The target is the LuxR C-terminal-related transcriptional regulator from Actinomycetes, and the sequence shown may be one domain of it.

Target sequence: MTVTAARRPAQLIEPVQSSGPARSSGPALDASDLRILTMVADGHQIDVVAQRLNLSSRTVRRRTKAMCDRFGARAPIQVAVWAARHGLI

Starting antibody Fv, with the heavy chain (HC) and light chain (LC) each numbered sequentially from its first residue: VH: EVKLVESGGGLVQPGGSRKLSCAASGFTFSDYYMAWVRQAPGKGPEWVAFINSINNKKYYADTVTGRFTISRENAKNTLYLEMSSLRSEDTAMYYCARVLLTEDGIIPMDYWGQGTSVTVSS VL: DVVMTQTPLSLPVSLGDQASISCRSSQSIVDEFGLISLHWYLQKPGQSPKLLIYKISTRASGVPDRFSGSGSGTDFTLKISRVEAEDLGVYFCSQRLEVPTTFGGGTKLEIK

Predicted starting complex, target first:
Amino acid sequence: MTVTAARRPAQLIEPVQSSGPARSSGPALDASDLRILTMVADGHQIDVVAQRLNLSSRTVRRRTKAMCDRFGARAPIQVAVWAARHGLI
Amino acid sequence: EVKLVESGGGLVQPGGSRKLSCAASGFTFSDYYMAWVRQAPGKGPEWVAFINSINNKKYYADTVTGRFTISRENAKNTLYLEMSSLRSEDTAMYYCARVLLTEDGIIPMDYWGQGTSVTVSS
Amino acid sequence: DVVMTQTPLSLPVSLGDQASISCRSSQSIVDEFGLISLHWYLQKPGQSPKLLIYKISTRASGVPDRFSGSGSGTDFTLKISRVEAEDLGVYFCSQRLEVPTTFGGGTKLEIK
């Protein structure tokens, strides 16, 4: 059993959208996305991000587009600033 | 099963120091952001400190800034809170909490340990 | 800091009753993307708090569907459709518009 990371009392197991303001299009934000956002916040271009994280540039562009779509952002830097303000990065 | 076990509490005089530990098991500790939250008797919880797992960035409540230090040892699955210059208002049950990164970047504290009591008294 | 005010402070009920707990923030907690980090925790007697509902209305794993959350802006509500003995304890709301997280003072759900 995935011990309690996914199944513990009062813990998130299902990403169920409900009432309230939510943006649910695209993949969920994960640790890989936060590493991309950290480099975006430092001002790195997509190809540099891809190189340093051992991802293809296509993957980085896909993930940043998905983040922008999910949050309604015009550019990945807006998501990065939000993430920094919330202590994610 | 996820376990968070706090230790290091006890009675301490004002101006004194304490180091709290939180032993984690049952999950990949290095993947999770972690927090300390305290609760004085009869009161609501008060967030104390937060450390992320991306770059170990640390955040502190204004009430403890400059006096408390959060840290982690991923190799030992252990979270720490070093407390100095303790005051009577620091008296509380101190909880170690695991922080869940949700799909929208919302970070609730999804699992709390049982706590360790710190009493600051003459 | 954002102050969270809960009412009532104490809520006596009979088992099977519906219960409603209010949480109000001192300012809007809607962020620039329209997200509201409003969470509910239950602390049973002698235990630590446990996450019950996050993001206003999403139940945490293992939480029965008799718990529901709603609200917007500054006013939020937790409802329990049929109170059971295991639901007794103190309920806390929390918010995180930006650092720091702040909590309400609690509402004690108890048998009358």
């Amino acid at each position: 059993m995935t011990v309690t990371a996914a199944r513990r009392p009062a813990q998130l197991i299902e990403p169920v959208q409900s009432s309230g303001p939510a943006r649910s299009s695209g993949p969920a934000l994960d640790a890989s996305d936060l590493r991309i956002l950290t480099m975006v916040a430092d001002g790195h271009q997509i190809d540099v991000v891809a190189q340093r994280l051992n991802l293809s540039s296509r993957t980085v562009r896909r993930r940043t587009k998905a983040m922008c779509d999910r949050f309604g952002a015009r550019a990945p830097i807006q998501v990065a600033v939000w993430a920094a303000r919330h202590g994610l990065i | 099963e996820v376990k968070l076990v706090e230790s290091g509490g006890g009675l301490v005089q004002p101006g004194g120091s304490r180091k709290l530990s939180c032993a984690a098991s049952g999950f990949t500790f290095s993947d999770y952001y972690m927090a300390w939250v305290r609760q004085a008797p009869g009161k609501g919880p008060e967030w104390v400190a937060f450390i992320n797992s991306i770059n170990n960035k640390k955040y502190y409540a204004d009430t403890v800034t400059g006096r408390f230090t959060i840290s982690r040892e991923n190799a030992k699955n252990t979270l720490y809170l070093e407390m100095s210059s303790l005051r009577s208002e620091d008296t509380a049950m101190y909880y170690c909490a695991r922080v869940l990164l949700t799909e929208d970047g919302i970070i609730p504290m999804d699992y709390w340990g049982q706590g360790t009591s710190v009493t600051v008294s003459s | 800091d954002v102050v969270m005010t809960q009412t009532p402070l104490s809520l006596p009920v009979s088992l099977g009753d519906q219960a409603s707990i209010s949480c109000r923030s001192s300012q809007s907690i809607v962020d620039e993307f329209g997200l509201i980090s409003l969470h509910w925790y239950l602390q049973k007697p002698g235990q630590s708090p446990k996450l019950l509902i996050y993001k206003i209305s999403t139940r945490a794993s293992g939480v029965p569907d008799r718990f529901s959350g709603s609200g917007s802006g500054t006013d939020f509500t937790l409802k329990i459709s049929r109170v059971e003995a295991e639901d007794l304890g103190v309920y806390f709301c929390s918010q995180r518009l930006e650092v720091p997280t702040t909590f309400g003072g609690g509402t004690k759900l108890e048998i009358k």

The structures and the changes in binding described here are all a computational model's predictions; none of them was measured.

**Round 1: LC Gly34→Asp with LC Ser61→Val**

The paired swap LC Gly34→Asp and LC Ser61→Val was predicted to hurt binding, so the starting design remained the best design so far. Gly34, in CDR-L1, had made no lasting contact with the target, and Ser61, in CDR-L2, had only brushed target Ile13. With both replaced, the model could not settle on a reliable placement for the antibody, so the new contacts cannot be read. Asp brings bulk and charge to a spot where glycine had neither, which may have disturbed the loop, but the two swaps were not separated.

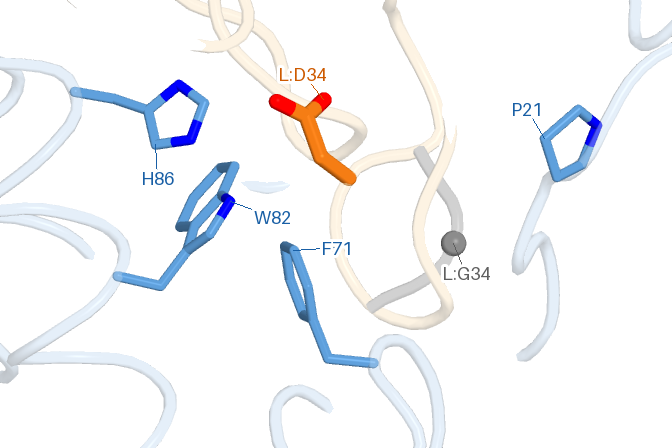
LC Gly34→Asp, with the old side chain in gray, the new one in orange and target residues Pro21, Phe71, Trp82 and His86 in blue, the variant laid onto the earlier design's pose. The close-ups each come from a single predicted structure, whose polar contacts are dashed; the text goes by what most predictions agree on, which may be fewer bonds.

**Round 2: HC Tyr32→Phe**

HC Tyr32→Phe was predicted to leave affinity intact, and the starting design was kept. Tyr32, in CDR-H1, had grazed target Arg8 without holding it, and Phe32 touched nothing steadily. The antibody shifted a little, and HC Glu103 no longer packed against target Pro15. The swap removes only a hydroxyl group, and since that group had no steady partner on the target, its loss probably cost little.

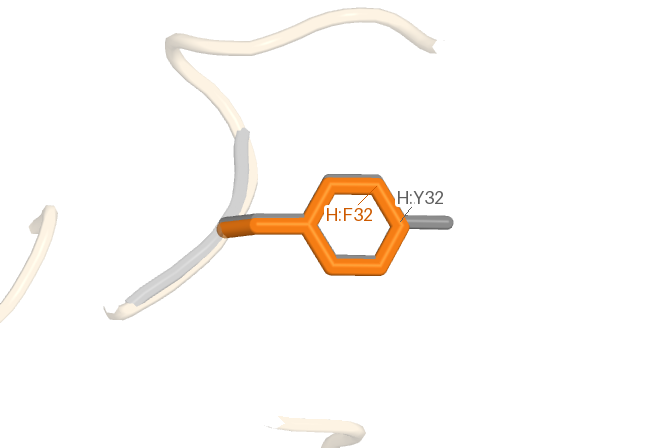
HC Tyr32→Phe, with the old binder laid onto the new pose and no target residue close enough to be drawn.

**Round 3: LC Thr58→Arg**

Following LC Thr58→Arg, the antibody was predicted to bind the target as strongly as before, and the swap was not carried forward. Thr58, in CDR-L2, had lightly touched target Glu14 and Val16. Arginine could in principle pair with the acidic Glu14, but the model showed no steady contact for it. HC Glu103 again lost its packing on target Pro15 as the pose shifted. A long, charged side chain that finds no lasting partner would be expected to change little.

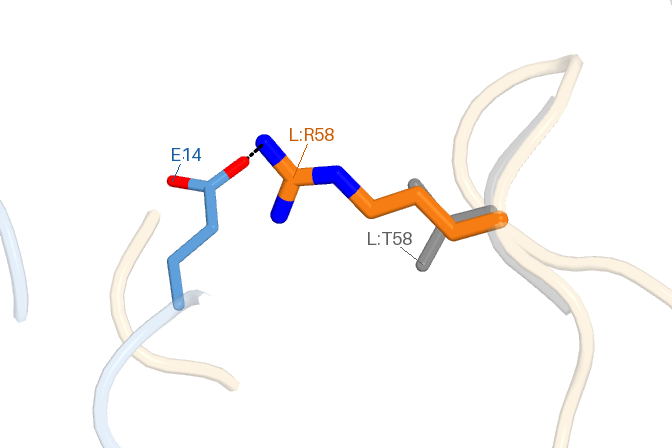
LC Thr58→Arg beside target Glu14, with the old binder laid onto the new pose.

**Round 4: HC Gly26→Val**

The HC Gly26→Val change was predicted to do nothing for binding, and the starting design stayed in place. Residue 26 lies at the beginning of CDR-H1, and neither the glycine nor the valine made a steady contact with the target. The pose moved slightly. The likeliest reading is that this position sits too far from the target for a small hydrophobic side chain to matter.

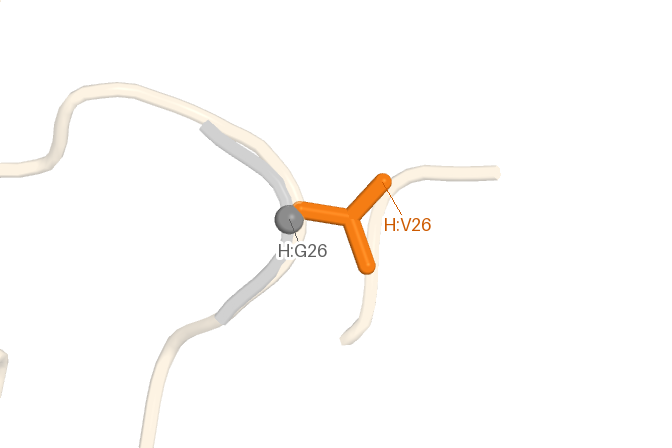
HC Gly26→Val, with the old binder laid onto the new pose and no target residue close enough to be drawn.

**Round 5: HC Glu103→Ser with LC Pro100→Lys**

Together, HC Glu103→Ser and LC Pro100→Lys were predicted to enhance affinity by a large margin, and both were carried forward in a new best design. Glu103, in CDR-H3, had packed on target Pro15 and Ala28, while its backbone hydrogen-bonded to the backbone of Leu29 and to Arg70. Ser103 gave up only the Pro15 contact. LC residue 100, in CDR-L3, touched nothing steadily before or after.

The gains appeared elsewhere: the side chain of HC Asn52 formed a hydrogen bond to the backbone of target Gly87, and LC Val99 packed on His86. These may account for part of the improvement, but the contacts do not show which swap produced them.

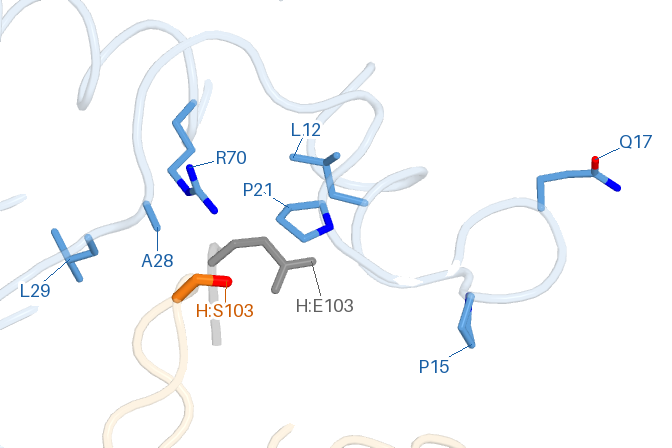
HC Glu103→Ser, with target residues Leu12, Pro15, Gln17, Pro21, Ala28, Leu29 and Arg70 drawn.

**Round 6: HC Asn55→Phe with HC Ser103→Asn**

Following HC Asn55→Phe and HC Ser103→Asn, the antibody was predicted to bind the target more weakly, so the round 5 design stood. Asn55, in CDR-H2, had brushed target Thr38 and Ile89; Phe55 packed on Thr38. Asn103 kept its packing on Ala28 and its backbone hydrogen bond to Arg70, but lost the backbone pairing with Leu29. LC Asp31 also came away from His86. The large aromatic ring gained only one partner, a partly polar one, which may have been a poor return for its size. The two swaps cannot be told apart here.

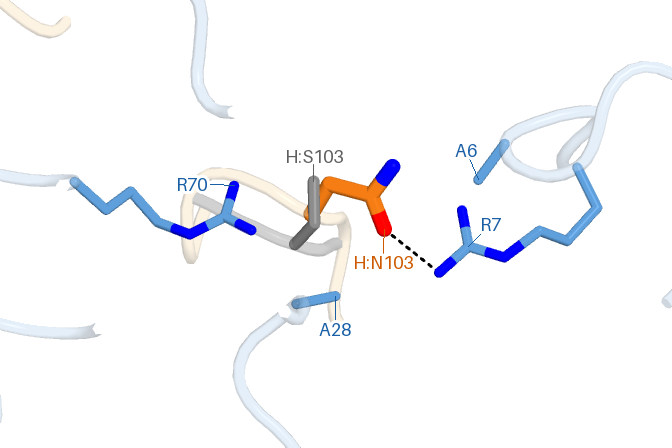
HC Ser103→Asn with target residues Ala6, Arg7, Ala28 and Arg70, the old binder laid onto the new pose.

**Round 7: LC Phe33→Tyr with LC Val99→Leu**

The LC Phe33→Tyr and LC Val99→Leu changes were together predicted to hurt, and neither was kept. Phe33, in CDR-L1, had packed among target Phe71, Ala73, Gln78, Val79 and Trp82. Tyr33 held on to Phe71 and Trp82 and its side chain gained a hydrogen bond to the backbone of Gln78, but the rest of the packing was gone. Leu99, in CDR-L3, still packed on His86, as valine had.

Further off, HC Phe50 lost Gly87, and the backbone hydrogen bonds from HC Ser103 to Arg70 and from LC Leu97 to His86 disappeared. A polar hydroxyl may sit poorly in such a largely hydrophobic pocket, though the leucine could have contributed.

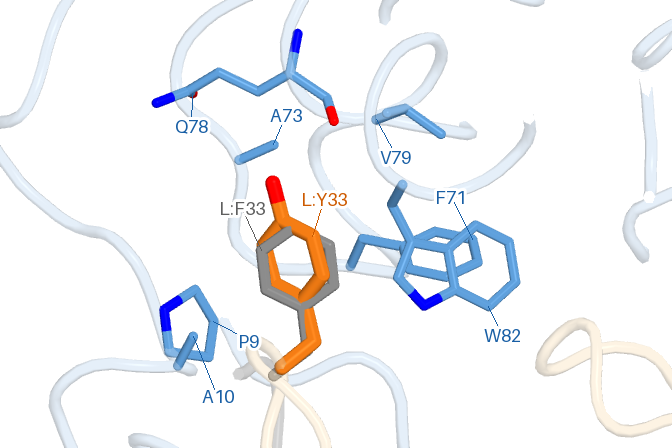
LC Phe33→Tyr with target residues Pro9, Ala10, Phe71, Ala73, Gln78, Val79 and Trp82, the old binder laid onto the new pose.

**Round 8: HC Ile54→Leu**

HC Ile54→Leu was predicted to diminish affinity, and the round 5 design remained the best design so far. Ile54, in CDR-H2, had packed on target Ala31 and Leu34. Leu54 kept both and added Arg35, yet the antibody as a whole settled into a different pose. Isoleucine and leucine are the same size and similarly hydrophobic, so the difference probably lies in side-chain shape. One more local contact did not make up for the change.

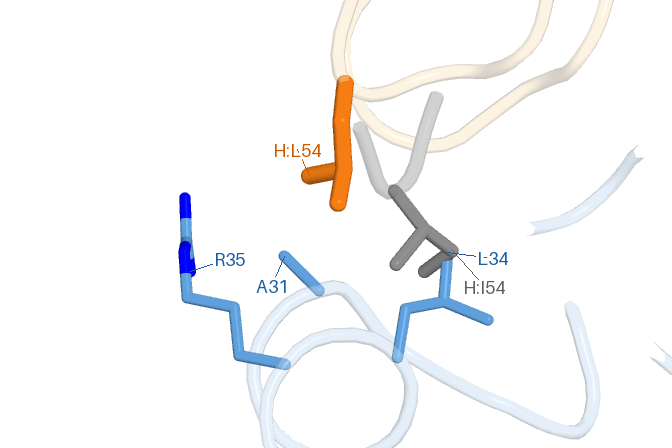
HC Ile54→Leu with target residues Ala31, Leu34 and Arg35, the old binder laid onto the new pose.

**Round 9: HC Tyr33→Asp with LC Glu98→Gly**

Following HC Tyr33→Asp and LC Glu98→Gly, the antibody was predicted to bind the target more strongly, and both swaps were carried forward. Tyr33, in CDR-H1, had packed on target Leu88 and hydrogen-bonded to its backbone; Asp33 merely brushed it. LC Glu98, in CDR-L3, had formed a salt bridge with Arg85, and Gly98 left only light touches on Arg85 and His86.

In exchange, HC Asn52 packed on Leu88 and its side chain hydrogen-bonded to that residue's backbone, while HC Leu101 packed on Leu29. Other contacts were lost: the backbone pairing of HC Ser103 with Leu29, and those of LC Asp31 and LC Leu97 with His86. The smaller residue at HC 33 may have made room for Asn52, but the swaps came as a pair and the credit stays shared.

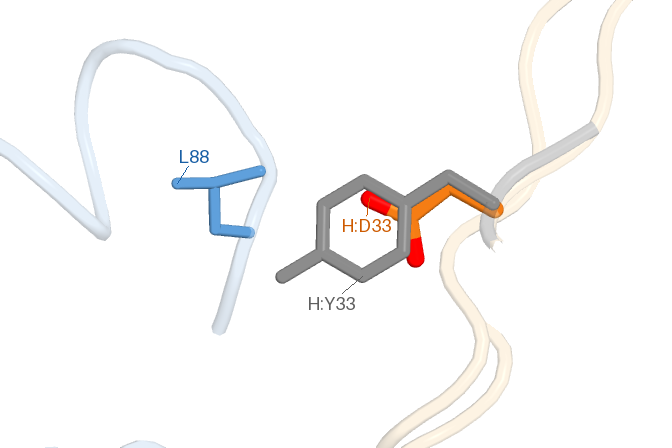
HC Tyr33→Asp beside target Leu88, with the old binder laid onto the new pose.

**Round 10: HC Asp33→Thr**

The HC Asp33→Thr change was predicted to hurt, and Asp33 was retained. Both residues only grazed target Leu88, and the variant even gained a side-chain hydrogen bond from HC Ser103 to Arg70. The contacts therefore do not explain the loss. One possibility is that the negative charge of Asp33 is favorable near a target rich in arginine, even without a direct partner.

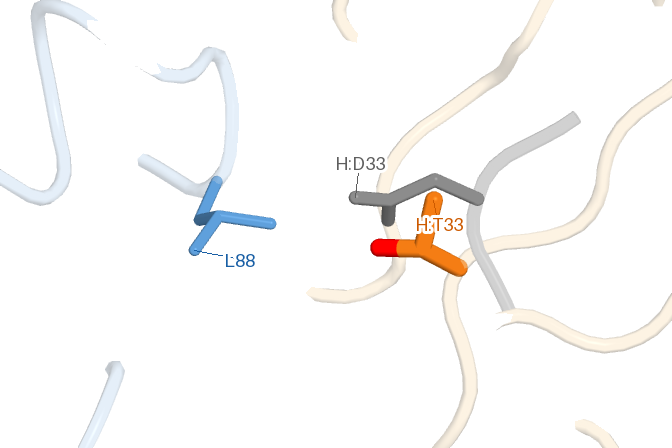
HC Asp33→Thr, with target residue Leu88 drawn.

**Round 11: LC Phe33→Tyr**

LC Phe33→Tyr, now tried alone, was predicted to diminish affinity sharply, and the round 9 design was kept. Phe33 had again filled the pocket formed by target Phe71, Ala73, Gln78, Val79 and Trp82. Tyr33 packed only on Gln78 and Trp82, with a side-chain hydrogen bond to the backbone of Gln78, and HC Ile54 lost its contact with Ala31. The added hydroxyl probably cost more in hydrophobic packing than its hydrogen bond returned. This makes the tyrosine a likely contributor to the round 7 result as well, without clearing the leucine tried beside it.

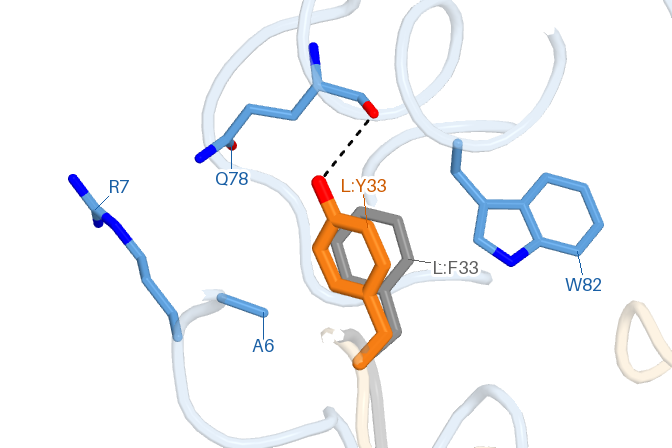
LC Phe33→Tyr with target residues Ala6, Arg7, Gln78 and Trp82, the old binder laid onto the new pose.

**Round 12: HC Ser103→Asp**

Following HC Ser103→Asp, the antibody was predicted to bind the target more strongly, and the swap was carried forward. By this stage Ser103 was making only a backbone hydrogen bond to target Arg70. Asp103 gave that up and packed on Ser24. Its neighbors in CDR-H3 also found new partners: HC Leu101 packed on Pro27, and HC Thr102 paired backbone to backbone with Ala28. The improvement probably owes more to this resettled loop than to the new charge, since Asp103 formed no salt bridge.

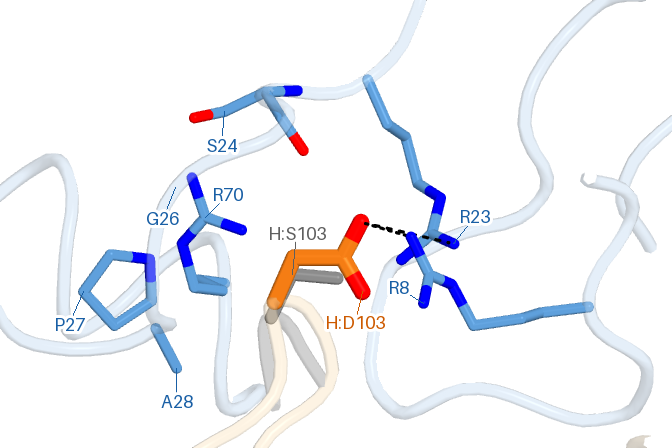
HC Ser103→Asp with target residues Arg8, Arg23, Ser24, Gly26, Pro27, Ala28 and Arg70, the old binder laid onto the new pose.

**Round 13: HC Asp103→Glu with HC Asp104→Glu**

The HC Asp103→Glu and HC Asp104→Glu changes were together predicted to do nothing, and the round 12 design was left as it was. Asp103 had packed on target Ser24, whereas Glu103 only skimmed Ala28 and Arg70. Residue 104 made no steady contact in either form. Both swaps lengthen the side chain but preserve its negative charge, which may be why the prediction barely moved.

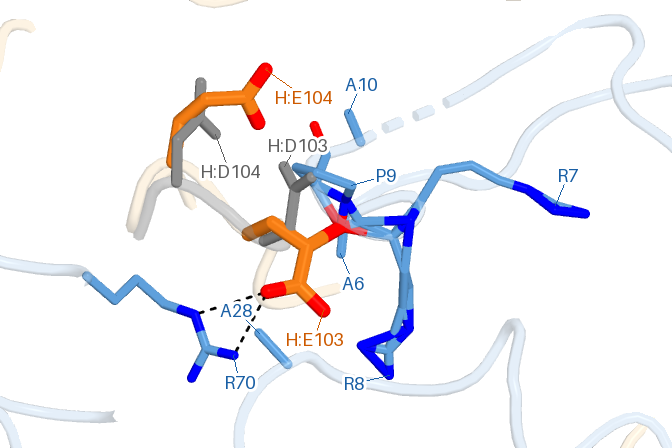
HC Asp103→Glu and HC Asp104→Glu with target residues Ala6, Arg7, Arg8, Pro9, Ala10, Ala28 and Arg70, the old binder laid onto the new pose.

**Round 14: HC Ile54→Met with HC Asp104→Ala**

HC Ile54→Met and HC Asp104→Ala were together predicted to diminish affinity, and neither was kept. Ile54 had been packing on target Ala31, Leu34, Arg35 and Ile89; Met54 kept only Leu34. Residue 104 again touched nothing steadily. HC Tyr32 and HC Leu100 gained packing on Pro27, and HC Leu101 a backbone pairing with Ala28. Against that, Leu101 lost its packing on Pro27 and Leu88, and the side chain of HC Asn52 lost its hydrogen bond to the backbone of Gly87. The flexible methionine may fill this site less well than isoleucine, though a share for Asp104→Ala cannot be excluded.

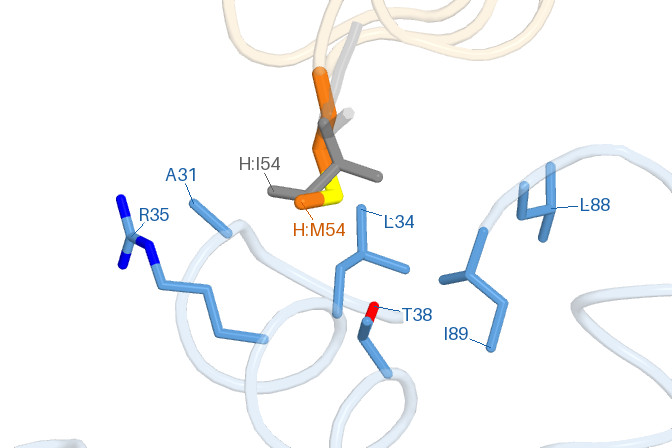
HC Ile54→Met, with target residues Ala31, Leu34, Arg35, Thr38, Leu88 and Ile89 drawn.

**Round 15: HC Asn55→Thr with HC Gly105→Phe**

Following HC Asn55→Thr and HC Gly105→Phe, the antibody was predicted to bind the target much more weakly, and the round 12 design stayed. Thr55 packed on target Ile89, which Asn55 had only brushed. Phe105, in CDR-H3, packed on Leu29, Arg70, Phe71 and Trp82, where glycine had made light touches. HC Asp103 also gained a side-chain hydrogen bond to the backbone of Ala28, and LC Asp31 packed on His86.

Yet HC Ile54 and HC Lys57 both lost Ile89, and HC Leu101 lost Pro27. The bulky ring may have pushed neighboring parts of the interface out of place, but the pairing leaves that unproven.

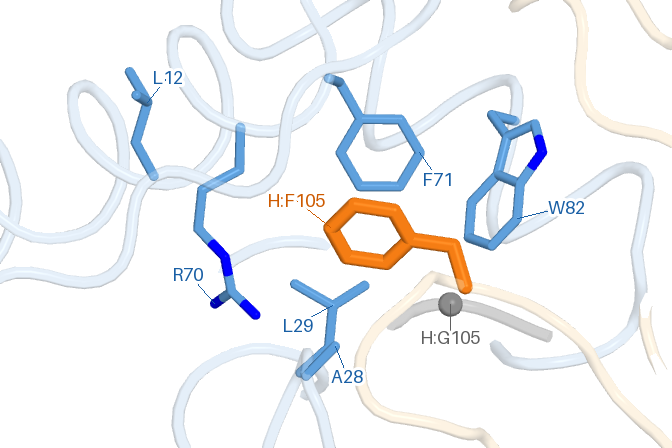
HC Gly105→Phe, with target residues Leu12, Ala28, Leu29, Arg70, Phe71 and Trp82 drawn.

**Round 16: LC Thr58→Asp**

The LC Thr58→Asp change was predicted to do nothing, and threonine was retained. Neither residue made a steady contact with the target, although the pose shifted slightly. As with the arginine tried here in round 3, a charge at this CDR-L2 position appears to lie too far from any firm partner to matter.

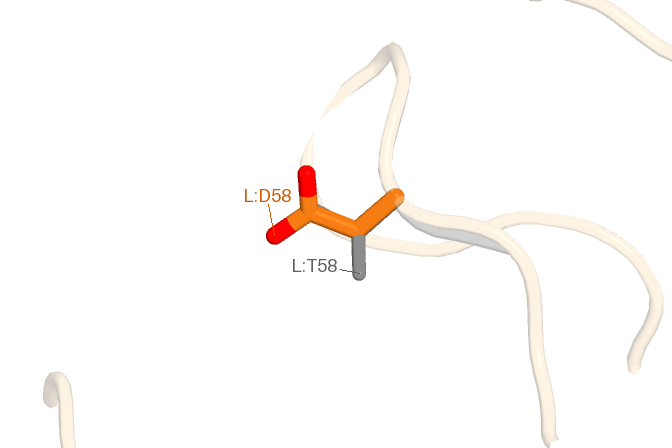
LC Thr58→Asp, with the old binder laid onto the new pose and no target residue close enough to be drawn.

**Round 17: LC Leu35→Met**

LC Leu35→Met was predicted to leave affinity intact, and it was not carried forward. Leu35, in CDR-L1, had packed on target Trp82; Met35 packed on both Trp82 and Phe71, and the backbone of LC Gly98 gained a hydrogen bond to His86. Both side chains are hydrophobic and of similar size, which probably explains why one could stand in for the other.

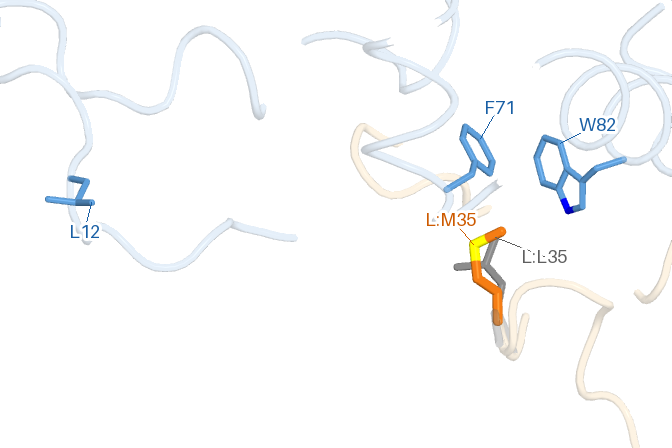
LC Leu35→Met, with target residues Leu12, Phe71 and Trp82 drawn.

**The final design**

The best design overall was the one from round 12, predicted to bind far more strongly than the start. It carries HC Tyr33→Asp, HC Glu103→Asp (reached by way of serine), LC Glu98→Gly and LC Pro100→Lys.

Final antibody Fv, heavy and light chains: VH: EVKLVESGGGLVQPGGSRKLSCAASGFTFSDYDMAWVRQAPGKGPEWVAFINSINNKKYYADTVTGRFTISRENAKNTLYLEMSSLRSEDTAMYYCARVLLTDDGIIPMDYWGQGTSVTVSS VL: DVVMTQTPLSLPVSLGDQASISCRSSQSIVDEFGLISLHWYLQKPGQSPKLLIYKISTRASGVPDRFSGSGSGTDFTLKISRVEAEDLGVYFCSQRLGVKTTFGGGTKLEIK

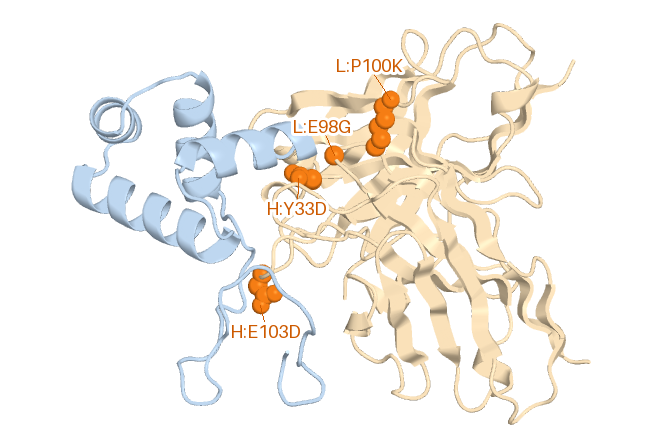
The whole final complex, with the target in pale blue, the binder in pale orange and the side chains that differ from the start shown as orange spheres.

**What this target wants from a binder**

The predictions favored a hydrophobic aromatic side chain at LC 33, set among target Phe71, Ala73, Gln78, Val79 and Trp82. Phenylalanine suited it, and tyrosine was costly even when tested alone. Beside it, LC 35 needed a hydrophobic residue but accepted leucine or methionine. At HC 54, which packed on Ala31 and Leu34, isoleucine was favored over leucine; methionine also fared worse, though only alongside a second swap.

At HC 33, aspartate was favored over threonine, while its advantage over tyrosine rests on a paired round. HC 103 was less simple: aspartate outperformed serine, glutamate did about as well as aspartate when residue 104 changed too, and the early gain from serine was shared with LC Pro100→Lys. Contacts that were never tested directly also recurred in the final model, notably HC Asn52 with the backbone of Gly87 and Leu88, and LC Glu32 with Arg85. They seem worth preserving.

The predictions advised against bulk at HC 105 and an aromatic ring at HC 55, with the caution that each was tried only in company. HC 26, HC 32 and LC 58 tolerated the swaps made there and offered little to gain. More generally, added contacts did not guarantee a better prediction: several swaps gained a local partner while the interface around them loosened.